The target is a bacterial AAA+ ATPase domain-containing protein.

Target sequence: MKIENESKSYDKCILKNISLEIDKGIYRVEGENGSGKSTLLQLLAGLETFDSGLKNCVSKDVLYLDTNQLGVIPFTIEENLQLLCDSFQIHLSFEDKEQINTFFDNKIGDNYMTASTGTKFKLGLSLIFAKNWDYIFIDETLSTVDARSIDMIAKRLISMKESSTIIYVSHNLLHQELISKSQRILIEEGRVYEISNK

Starting minibinder sequence: SFIENSAKFVIKLAKRALETGAESFEDMKNFIFGTRKNAREEKDAKIADEMYDIVDDNIGSNEAVYQKLKDLYKEKFL

Computed backbone of the complex, before any changes:
């Protein structure tokens, strides 16, 4: 995707003079709290419009994850997964379903209501295994789960870096391989900078 | 479609809440919000917004939420 000289304001200018060229790969968005990280993700995902009226165009195969829990209490984790996949028109292969069950520590039969908070957030993240997405946007969802779960997600994301565009925000990320494979996008005082890691 | 399947799911939740007397308004709103973030067409995003407003405007009445969501479904998909 390519963005040239775009801005976003609500009551005041939040992001100004954004110019980005984002190809296939993994990108980490960095900045202080309140700097516009979530706003940038929503703009890039085409969920918000720039001040010019431009709405970024992304493909059909887009996953957008944030800190909203996607599961519902009357169902098991497996039943919730099936309903989400039906909504996305995904048919899980046996292998994908087994990988997702492994991601849930072989507990997809457990009730969503009694699952831990971290397990509940893993439901949305499990969709990363369910499809070869063109775009994946992750707004702080990686901050909700344990180190083992981050390692499994990181390996999946890295395996897709040549075919997918992955853009995430995560404070306190400690996964070194994912960090090293991520290009940096820095937000500072309303400006957005692409920073090479190499 | 993505949004039609999501609407069926929310209606199923609302029906269960009505039958059991349970309150699941926050669960419904959270699911609809996630649905909104994954809607790719503007018409689908507007339907997601309408579903959210129905639940939010009728908190405390499972019957009102259920009936209004069914009416929306009939209008948009039937």
């Amino acid at each position: 995707m390519k963005i040239e000289n775009e801005s976003k304001s609500y009551d005041k200018c939040i992001l100004k003079n954004i110019s980005l060229e984002i190809d296939k790969g993994i990108y980490r968005v960095e900045g202080e709290n309140g700097s516009g990280k979530s706003t940038l993700l929503q703009l890039l995902a085409g969920l918000e419009t720039f001040d010019s009226g431009l709405k970024n165009c992304v493909s059909k195969d887009v996953l957008y994850l944030d800190t909203n829990q996607l599961g519902v209490i009357p169902f098991t984790i497996e039943e919730n997964l099936q309903l989400l996949c039906d909504s996305f028109q995904i048919h899980l292969s046996f292998e994908d379903k087994e990988q997702i069950n492994t991601f849930f520590d072989n507990k997809i039969g457990d009730n969503y209501m009694t699952a831990s908070t971290g397990t509940k957030f893993k439901l949305g993240l499990s969709l990363i295994f369910a499809k070869n997405w063109d775009y994946i946007f992750i707004d702080e969802t990686l901050s909700t789960v344990d180190a083992r779960s981050i390692d499994m997600i990181a390996k999946r994301l890295i395996s897709m870096k040549e075919s997918s565009t992955i853009i995430y925000v995560s404070h306190n990320l400690l996964h070194q391989e994912l960090i090293s494979k991520s290009q940096r996008i820095l937000i500072e005082e309303g400006r957005v900078y692409e920073i090479s890691n190499k | 479609s993505f949004i039609e399947n999501s609407a069926k799911f929310v209606i199923k939740l609302a029906k269960r809440a009505l039958e059991t007397g349970a309150e699941s308004f926050e669960d419904m709103k959270n699911f609809i919000f996630g649905t909104r973030k994954n809607a790719r067409e503007e018409k689908d995003a507007k339907i997601a917004d309408e579903m959210y407003d129905i639940v939010d405007d009728n908190i405390g009445s499972n019957e009102a939420v259920y009936q209004k969501l069914k009416d929306l479904y009939k209008e948009k998909f039937l």

All structures and binding effects here are computed rather than measured, and may be mistaken.

## Round 1: N38S

Q: The starting design has no reliable pose on the target, so Asn38, in the binder's second helix, has no known partners. What is the expected effect of N38S?

A: It is expected to diminish binding, and the start remains the incumbent. The variant cannot be placed reliably either, so no contacts explain the drop.

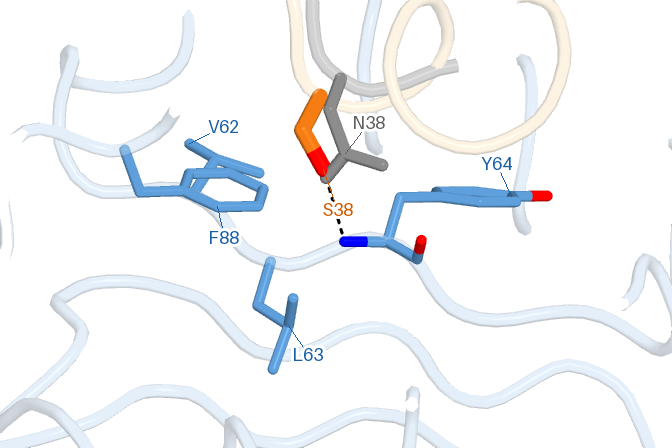
N38S, with the old side chain in gray, the new one in orange, and target Val62, Leu63, Tyr64 and Phe88 in blue. Here and below, any dashes link polar atoms that lie close in one sampled model; a bond that most other predictions lack is treated as absent in the text.

## Round 2: F9E

Q: Phe9, in the binder's first helix, likewise has no dependable contacts. Could F9E give a tighter hold?

A: Yes, the predicted hold is tighter, and this becomes the incumbent. The binder now takes a defined pose, with Glu9 against target Leu83 and Asp86. A polar side chain may suit this spot better than an aromatic ring, despite the like charge on Asp86.

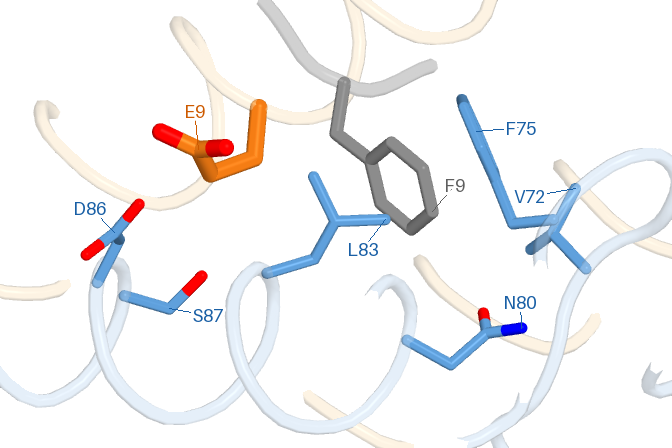
F9E, with target residues including Leu83, Asp86 and Ser87.

## Round 3: F2Q/K12Y

Q: In the first helix, Phe2 rests on target Ser87 and Phe88, while Lys12 grazes target Asp86. Would F2Q/K12Y tighten or loosen the grip?

A: Loosen it greatly, according to the prediction, and the pair is dropped. No convincing pose remains. Losing the aromatic contact with target Phe88 is a plausible cause, though K12Y could contribute.

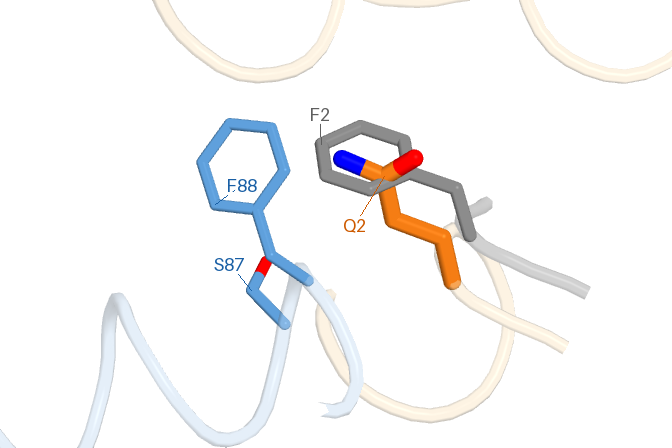
F2Q, with target Ser87 and Phe88.

## Round 4: K37E

Q: Lys37, in the second helix, lies against target Leu47 and Tyr64 and forms a salt bridge with Asp66. After K37E, how well does the design bind?

A: Far less well in the model, so Lys37 stays. The variant has no settled pose. The charge reversal probably replaces attraction to target Asp66 with repulsion.

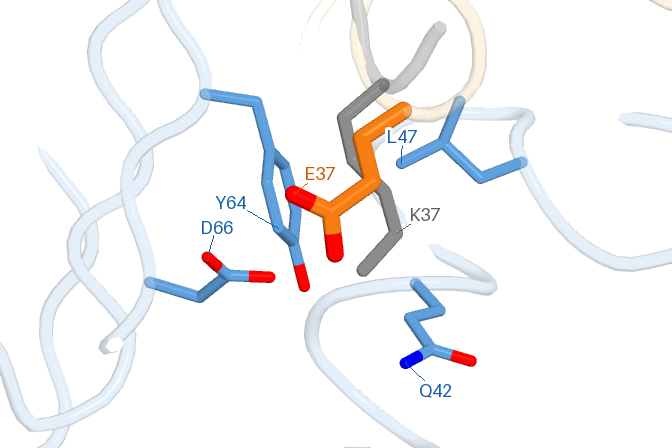
K37E laid onto the earlier design's pose, with target Leu47, Tyr64 and Asp66.

## Round 5: E23W/R36Y

Q: Glu23, in a binder loop, brushes target Ile73, and Arg36, in the second helix, just reaches target Leu47. Is E23W/R36Y harmful or helpful to the complex?

A: It is predicted to be very harmful and is not kept. The pose becomes uncertain, which such faint contacts do little to explain. Swapping two charges for bulky rings might disturb the binder itself.

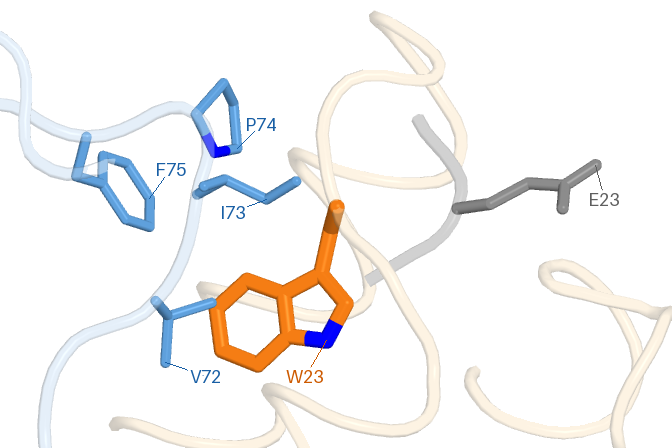
E23W superimposed on the earlier design's pose, with target Val72, Ile73, Pro74 and Phe75.

## Round 6: E9Q/F33R

Q: Binder Glu9 touches target Leu83 and the similarly charged Asp86, while Phe33, in the second helix, skims target Asn68. Is E9Q/F33R an upgrade over the incumbent?

A: Yes, a large predicted upgrade, and both mutations carry forward. Gln9 sits against target Leu83, Asp86 and Ser87, and Arg33 hydrogen-bonds to target Asn68. The amide probably relieves repulsion while staying polar, and arginine suits a polar partner, but their contributions cannot be separated.

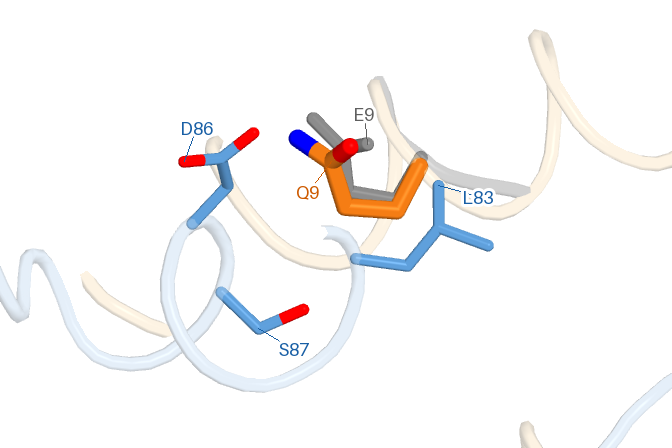
E9Q, with target Leu83, Asp86 and Ser87.

## Round 7: F2Y/N5A

Q: Binder Phe2 contacts target Ser87 and Phe88, and Asn5, a helical turn along, meets target Ser87 and Gln89. What should F2Y/N5A do to binding?

A: Little effect is expected, and the incumbent stands. Both new residues keep those partners, and Tyr2 adds a backbone hydrogen bond to target Gln89. Either ring seems adequate at position 2, and the Asn5 amide looks dispensable here.

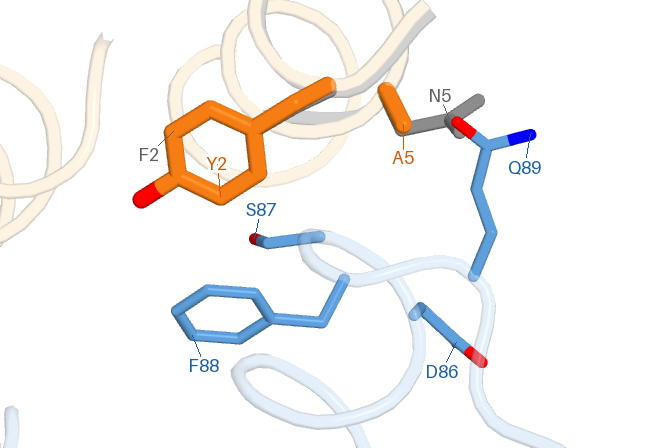
F2Y/N5A, with target Ser87, Phe88 and Gln89.

## Round 8: F2K/N5S

Q: Binder Phe2 and Asn5 together cover target Ser87, Phe88 and Gln89. Could F2K/N5S strengthen the hold?

A: No, the computed hold is looser, so neither is kept. Lys2 leaves target Phe88 for Gln89 and a salt bridge with Asp61, but comes near the target's positive Lys131. Binder Ser5 and Ser6 hydrogen-bond to target Gln89 and Ser87, respectively. These polar gains apparently fail to offset the lost aromatic packing and the nearby like charge.

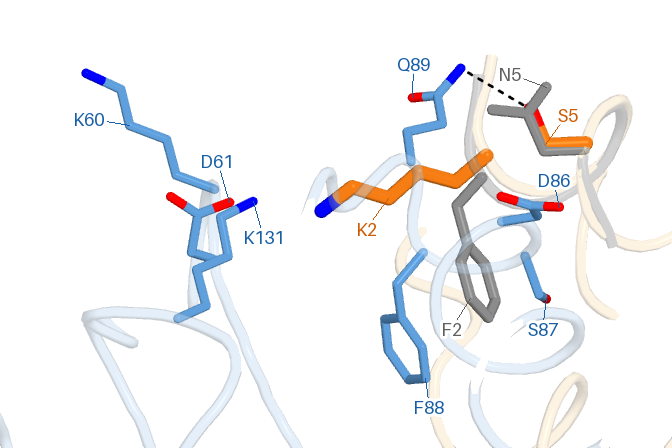
F2K/N5S, with target residues including Asp61, Ser87, Phe88, Gln89 and Lys131.

## Round 9: R33K/N38L

Q: Binder Arg33 hydrogen-bonds to target Asn68. Binder Asn38 nestles against target Tyr64 and Phe88 and hydrogen-bonds to the Tyr64 backbone. Would R33K/N38L tighten or loosen the grip?

A: The predicted grip loosens sharply, and the incumbent stays. There is no longer a trustworthy pose. Leucine's side chain cannot hydrogen-bond as asparagine's does, which may be the problem, although lysine could also be a poor substitute for Arg33.

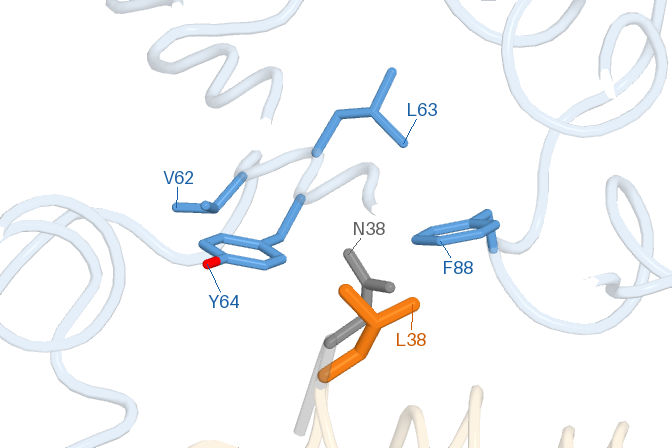
N38L, with target Val62, Leu63, Tyr64 and Phe88.

## Round 10: Q9L/M28S

Q: Binder Gln9 touches target Leu83, Asp86 and Ser87, while Met28, in the second helix, grazes target Val72. How does binding fare after Q9L/M28S?

A: It is modelled as much weaker, and the pair is discarded. Leu9 contacts target Phe75 and Leu83, and Ser28 has no lasting partner. Binder Asp27 gains packing against target Ile73, but Asn5 loses target Gln89, and Lys12 and Leu13 lose target Leu83. Leucine may draw the first helix toward more hydrophobic ground, or losing Met28 may alter the binder's own packing.

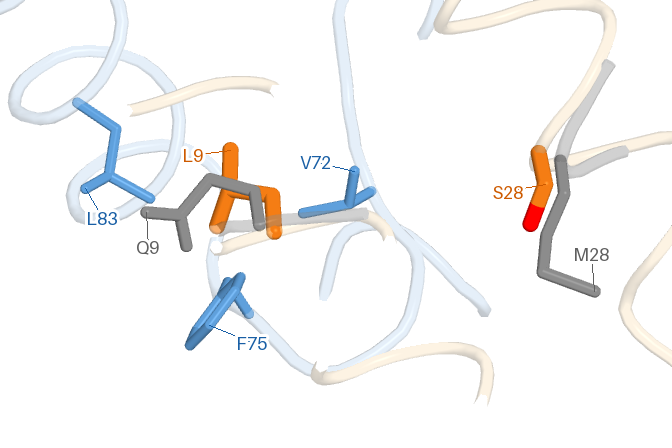
Q9L/M28S, with the old binder laid onto the new pose beside target Val72, Phe75 and Leu83.

## Round 11: L13I/A45R

Q: Leu13, in the first helix, sits on target Val72, Phe75 and Leu83. Ala45, in the third, makes no consistent contact. Does L13I/A45R help or harm the complex?

A: It is predicted to help, giving a new incumbent. Ile13 keeps the same hydrophobic partners, and Arg45 reaches target Leu47, though close to the positive Lys55. Binder Ser24 also gains a hydrogen bond to the backbone of target Ile73. Isoleucine's shape or arginine's reach could be responsible.

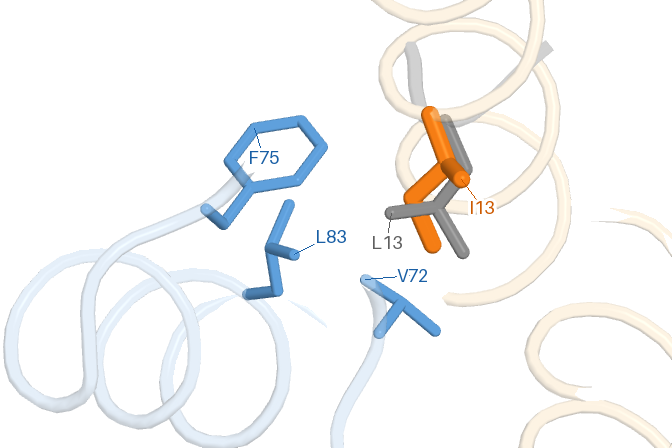
L13I, with target Val72, Phe75 and Leu83.

## Round 12: D27W/R40M

Q: Asp27, in the second helix, touches target Val72 and hydrogen-bonds to the Ile73 backbone. Arg40, in a binder loop, touches target Val62 and hydrogen-bonds to the backbones of Val58 and Lys60. Is D27W/R40M an upgrade?

A: No, the prediction is a sideways move, and the incumbent holds. Trp27 lies on target Val72 and Ile73, while Met40 keeps target Val62 and makes a backbone hydrogen bond to Lys55. The new contacts may roughly repay the lost hydrogen bonds.

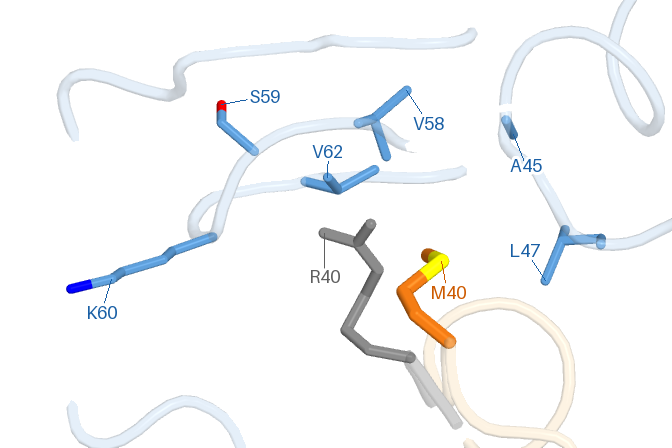
R40M, with target residues including Val58, Lys60 and Val62.

## Round 13: R16F/N30W

Q: Arg16, in the first helix, lies along target Pro74 and Phe75 and forms a salt bridge with Glu79. Asn30, in the second, meets target Asn68 through packing and a backbone hydrogen bond. What is the expected effect of R16F/N30W?

A: Binding is expected to fall steeply, so both are dropped. Phe16 retains target Pro74 and Phe75 without the salt bridge, and Trp30 only brushes target Asn68 and Gln69. Binder Gln9, Lys12 and Thr20 lose target Ser87, Leu83 and Pro74, respectively. Tryptophan may be too bulky for this polar target loop, though Phe16 could share the blame.

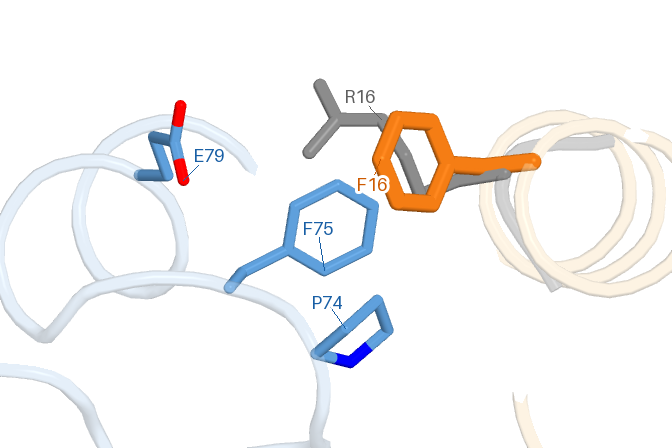
R16F, with target Pro74, Phe75 and Glu79.

## Round 14: F2Y/K37S

Q: Binder Phe2 rests on target Ser87 and Phe88, while Lys37 touches target Tyr64 and pairs with Asp66. Could F2Y/K37S give a tighter hold?

A: No, the modelled hold stays similar, and the incumbent is unchanged. Tyr2 keeps both partners, and Ser37 keeps target Tyr64 but loses the salt bridge. This suggests that K37E suffers more from adding a negative charge than from removing a positive one.

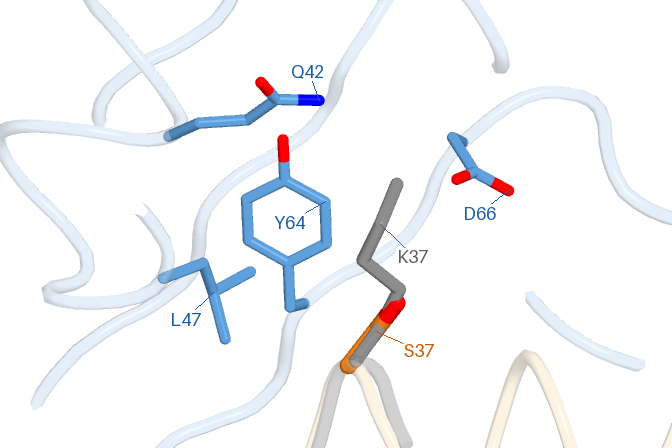
K37S, with target Leu47, Tyr64 and Asp66.

## Round 15: R33H/N38I

Q: Binder Arg33 now leans on target Asn68, and Asn38 still contacts target Tyr64 and Phe88, hydrogen-bonding to the Tyr64 backbone. Would R33H/N38I tighten or loosen the grip?

A: Loosen it, the prediction says, and the pair is set aside. His33 scarcely reaches target Asn68, Ile38 meets target Leu63 and Phe88 without the hydrogen bond, and Arg45 loses target Leu47. Every variant replacing Asn38 fares worse, suggesting that its amide matters, although only N38S tests the position alone.

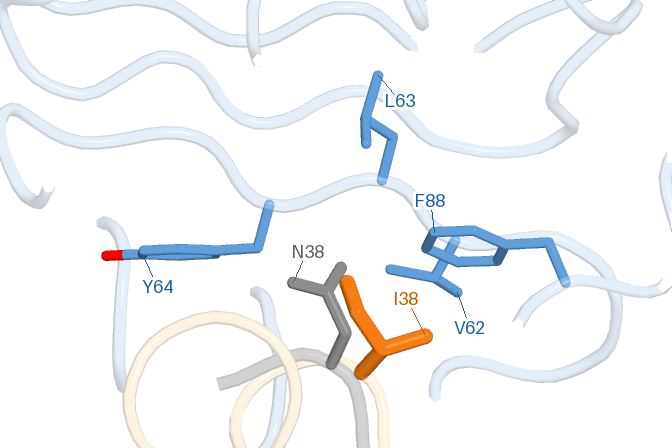
N38I, with target Val62, Leu63, Tyr64 and Phe88.

## Round 16: R45L

Q: Binder Arg45 contacts target Leu47, near the like charge of Lys55. How well does the design bind after R45L?

A: About as well as before, by prediction, so Arg45 stays. Leu45 merely grazes target Lys55. Lost packing and relieved repulsion may cancel, or this position may contribute little.

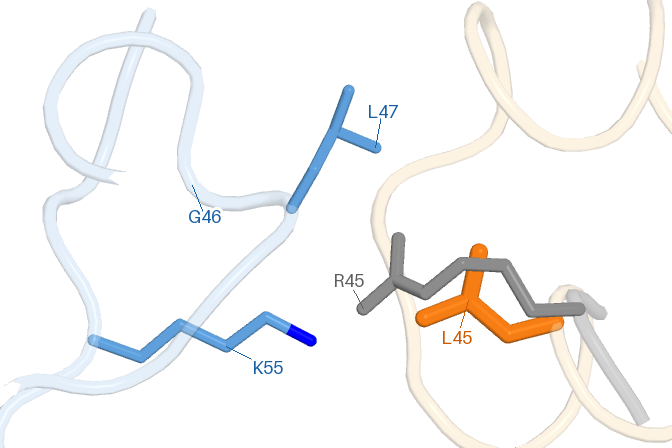
R45L, with target Gly46, Leu47 and Lys55.

## Round 17: R16V

Q: Binder Arg16 spans target Pro74 and Phe75 and pairs with Glu79. Is R16V harmful or helpful?

A: Neither: it is computed to be roughly neutral and is not adopted. Val16 keeps target Pro74 and Phe75, though binder Lys12 and Thr20 lose target Leu83 and Pro74, respectively. The salt bridge appears optional, so its loss alone is unlikely to explain round 13.

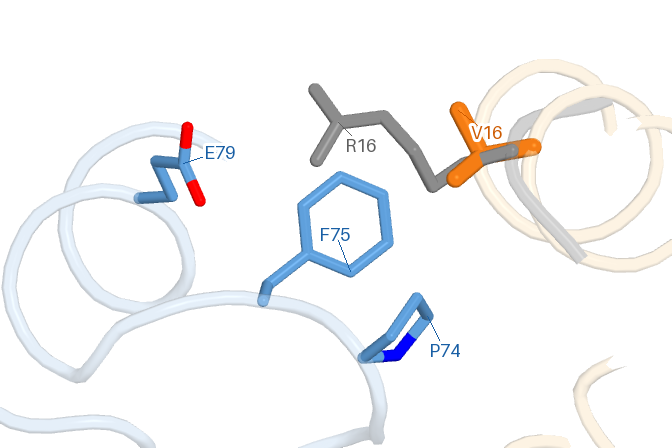
R16V, with target Pro74, Phe75 and Glu79.

## Round 18: K12M/T20W

Q: In the first helix, Lys12 touches target Leu83 and Thr20 touches target Pro74. Is K12M/T20W an upgrade over the incumbent?

A: No, predicted binding is about level, and the incumbent remains. Met12 only skims target Phe75 and Leu83, while Trp20 stays on target Pro74. The larger ring finds no new partner, which may be why it brings no evident gain.

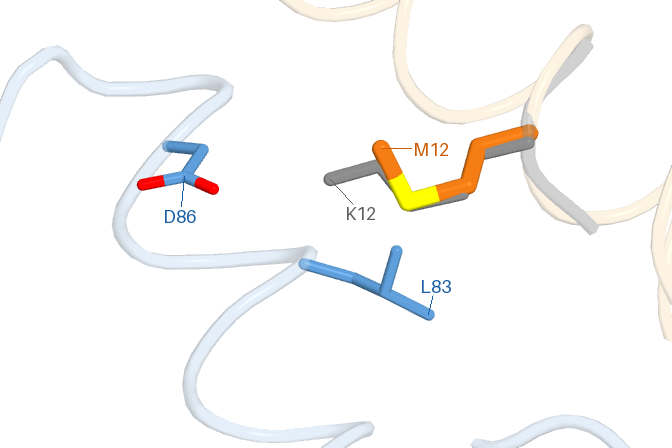
K12M, with target Leu83 and Asp86.

## The best design

The top-ranked variant comes from round 11 and carries F9Q/L13I/F33R/A45R relative to the start. It is predicted to bind far better than the starting design, with a confidently modelled interface.

Final sequence: SFIENSAKQVIKIAKRALETGAESFEDMKNFIRGTRKNAREEKDRKIADEMYDIVDDNIGSNEAVYQKLKDLYKEKFL

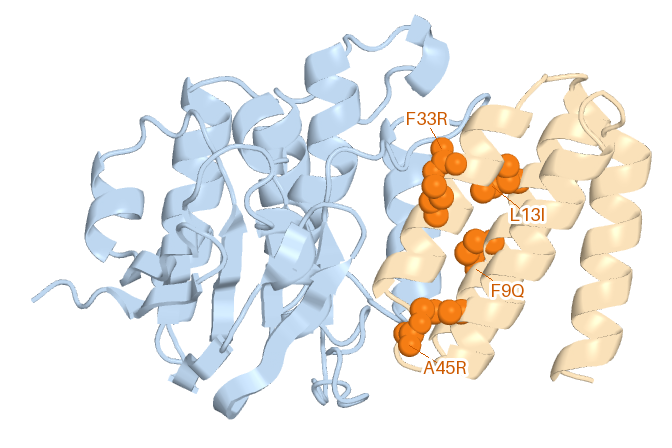
The final complex, with the target in pale blue, the binder in pale orange, and the side chains that differ from the start as orange spheres.

## What this target wants

The predictions favor a hydrophobic center with polar contacts around it. Binder Ile13 and Phe31 together cover target Val72, Phe75, Leu83 and Leu84, although Phe31 is never varied. At binder position 2, phenylalanine or tyrosine suits target Phe88.

Among the binder's polar residues, the predictions favor glutamine at 9, beside target Asp86, and asparagine at 38, bonded to the target Tyr64 backbone. Asn30 and Arg33 are the preferred partners for target Asn68, though that evidence comes from paired mutations. Binder positions 5, 16, 20, 27, 37, 40 and 45 each tolerate at least one substitution, and the salt bridges to target Asp66 and Glu79 each appear expendable.

The clearest things to avoid for predicted binding are a negative charge at binder position 37 and the loss of Asn38. Variants with no ring at 2, a large hydrophobic residue at 9, tryptophan at 30, or bulky rings at both 23 and 36 also rank poorly, though most of these changes are never tested alone.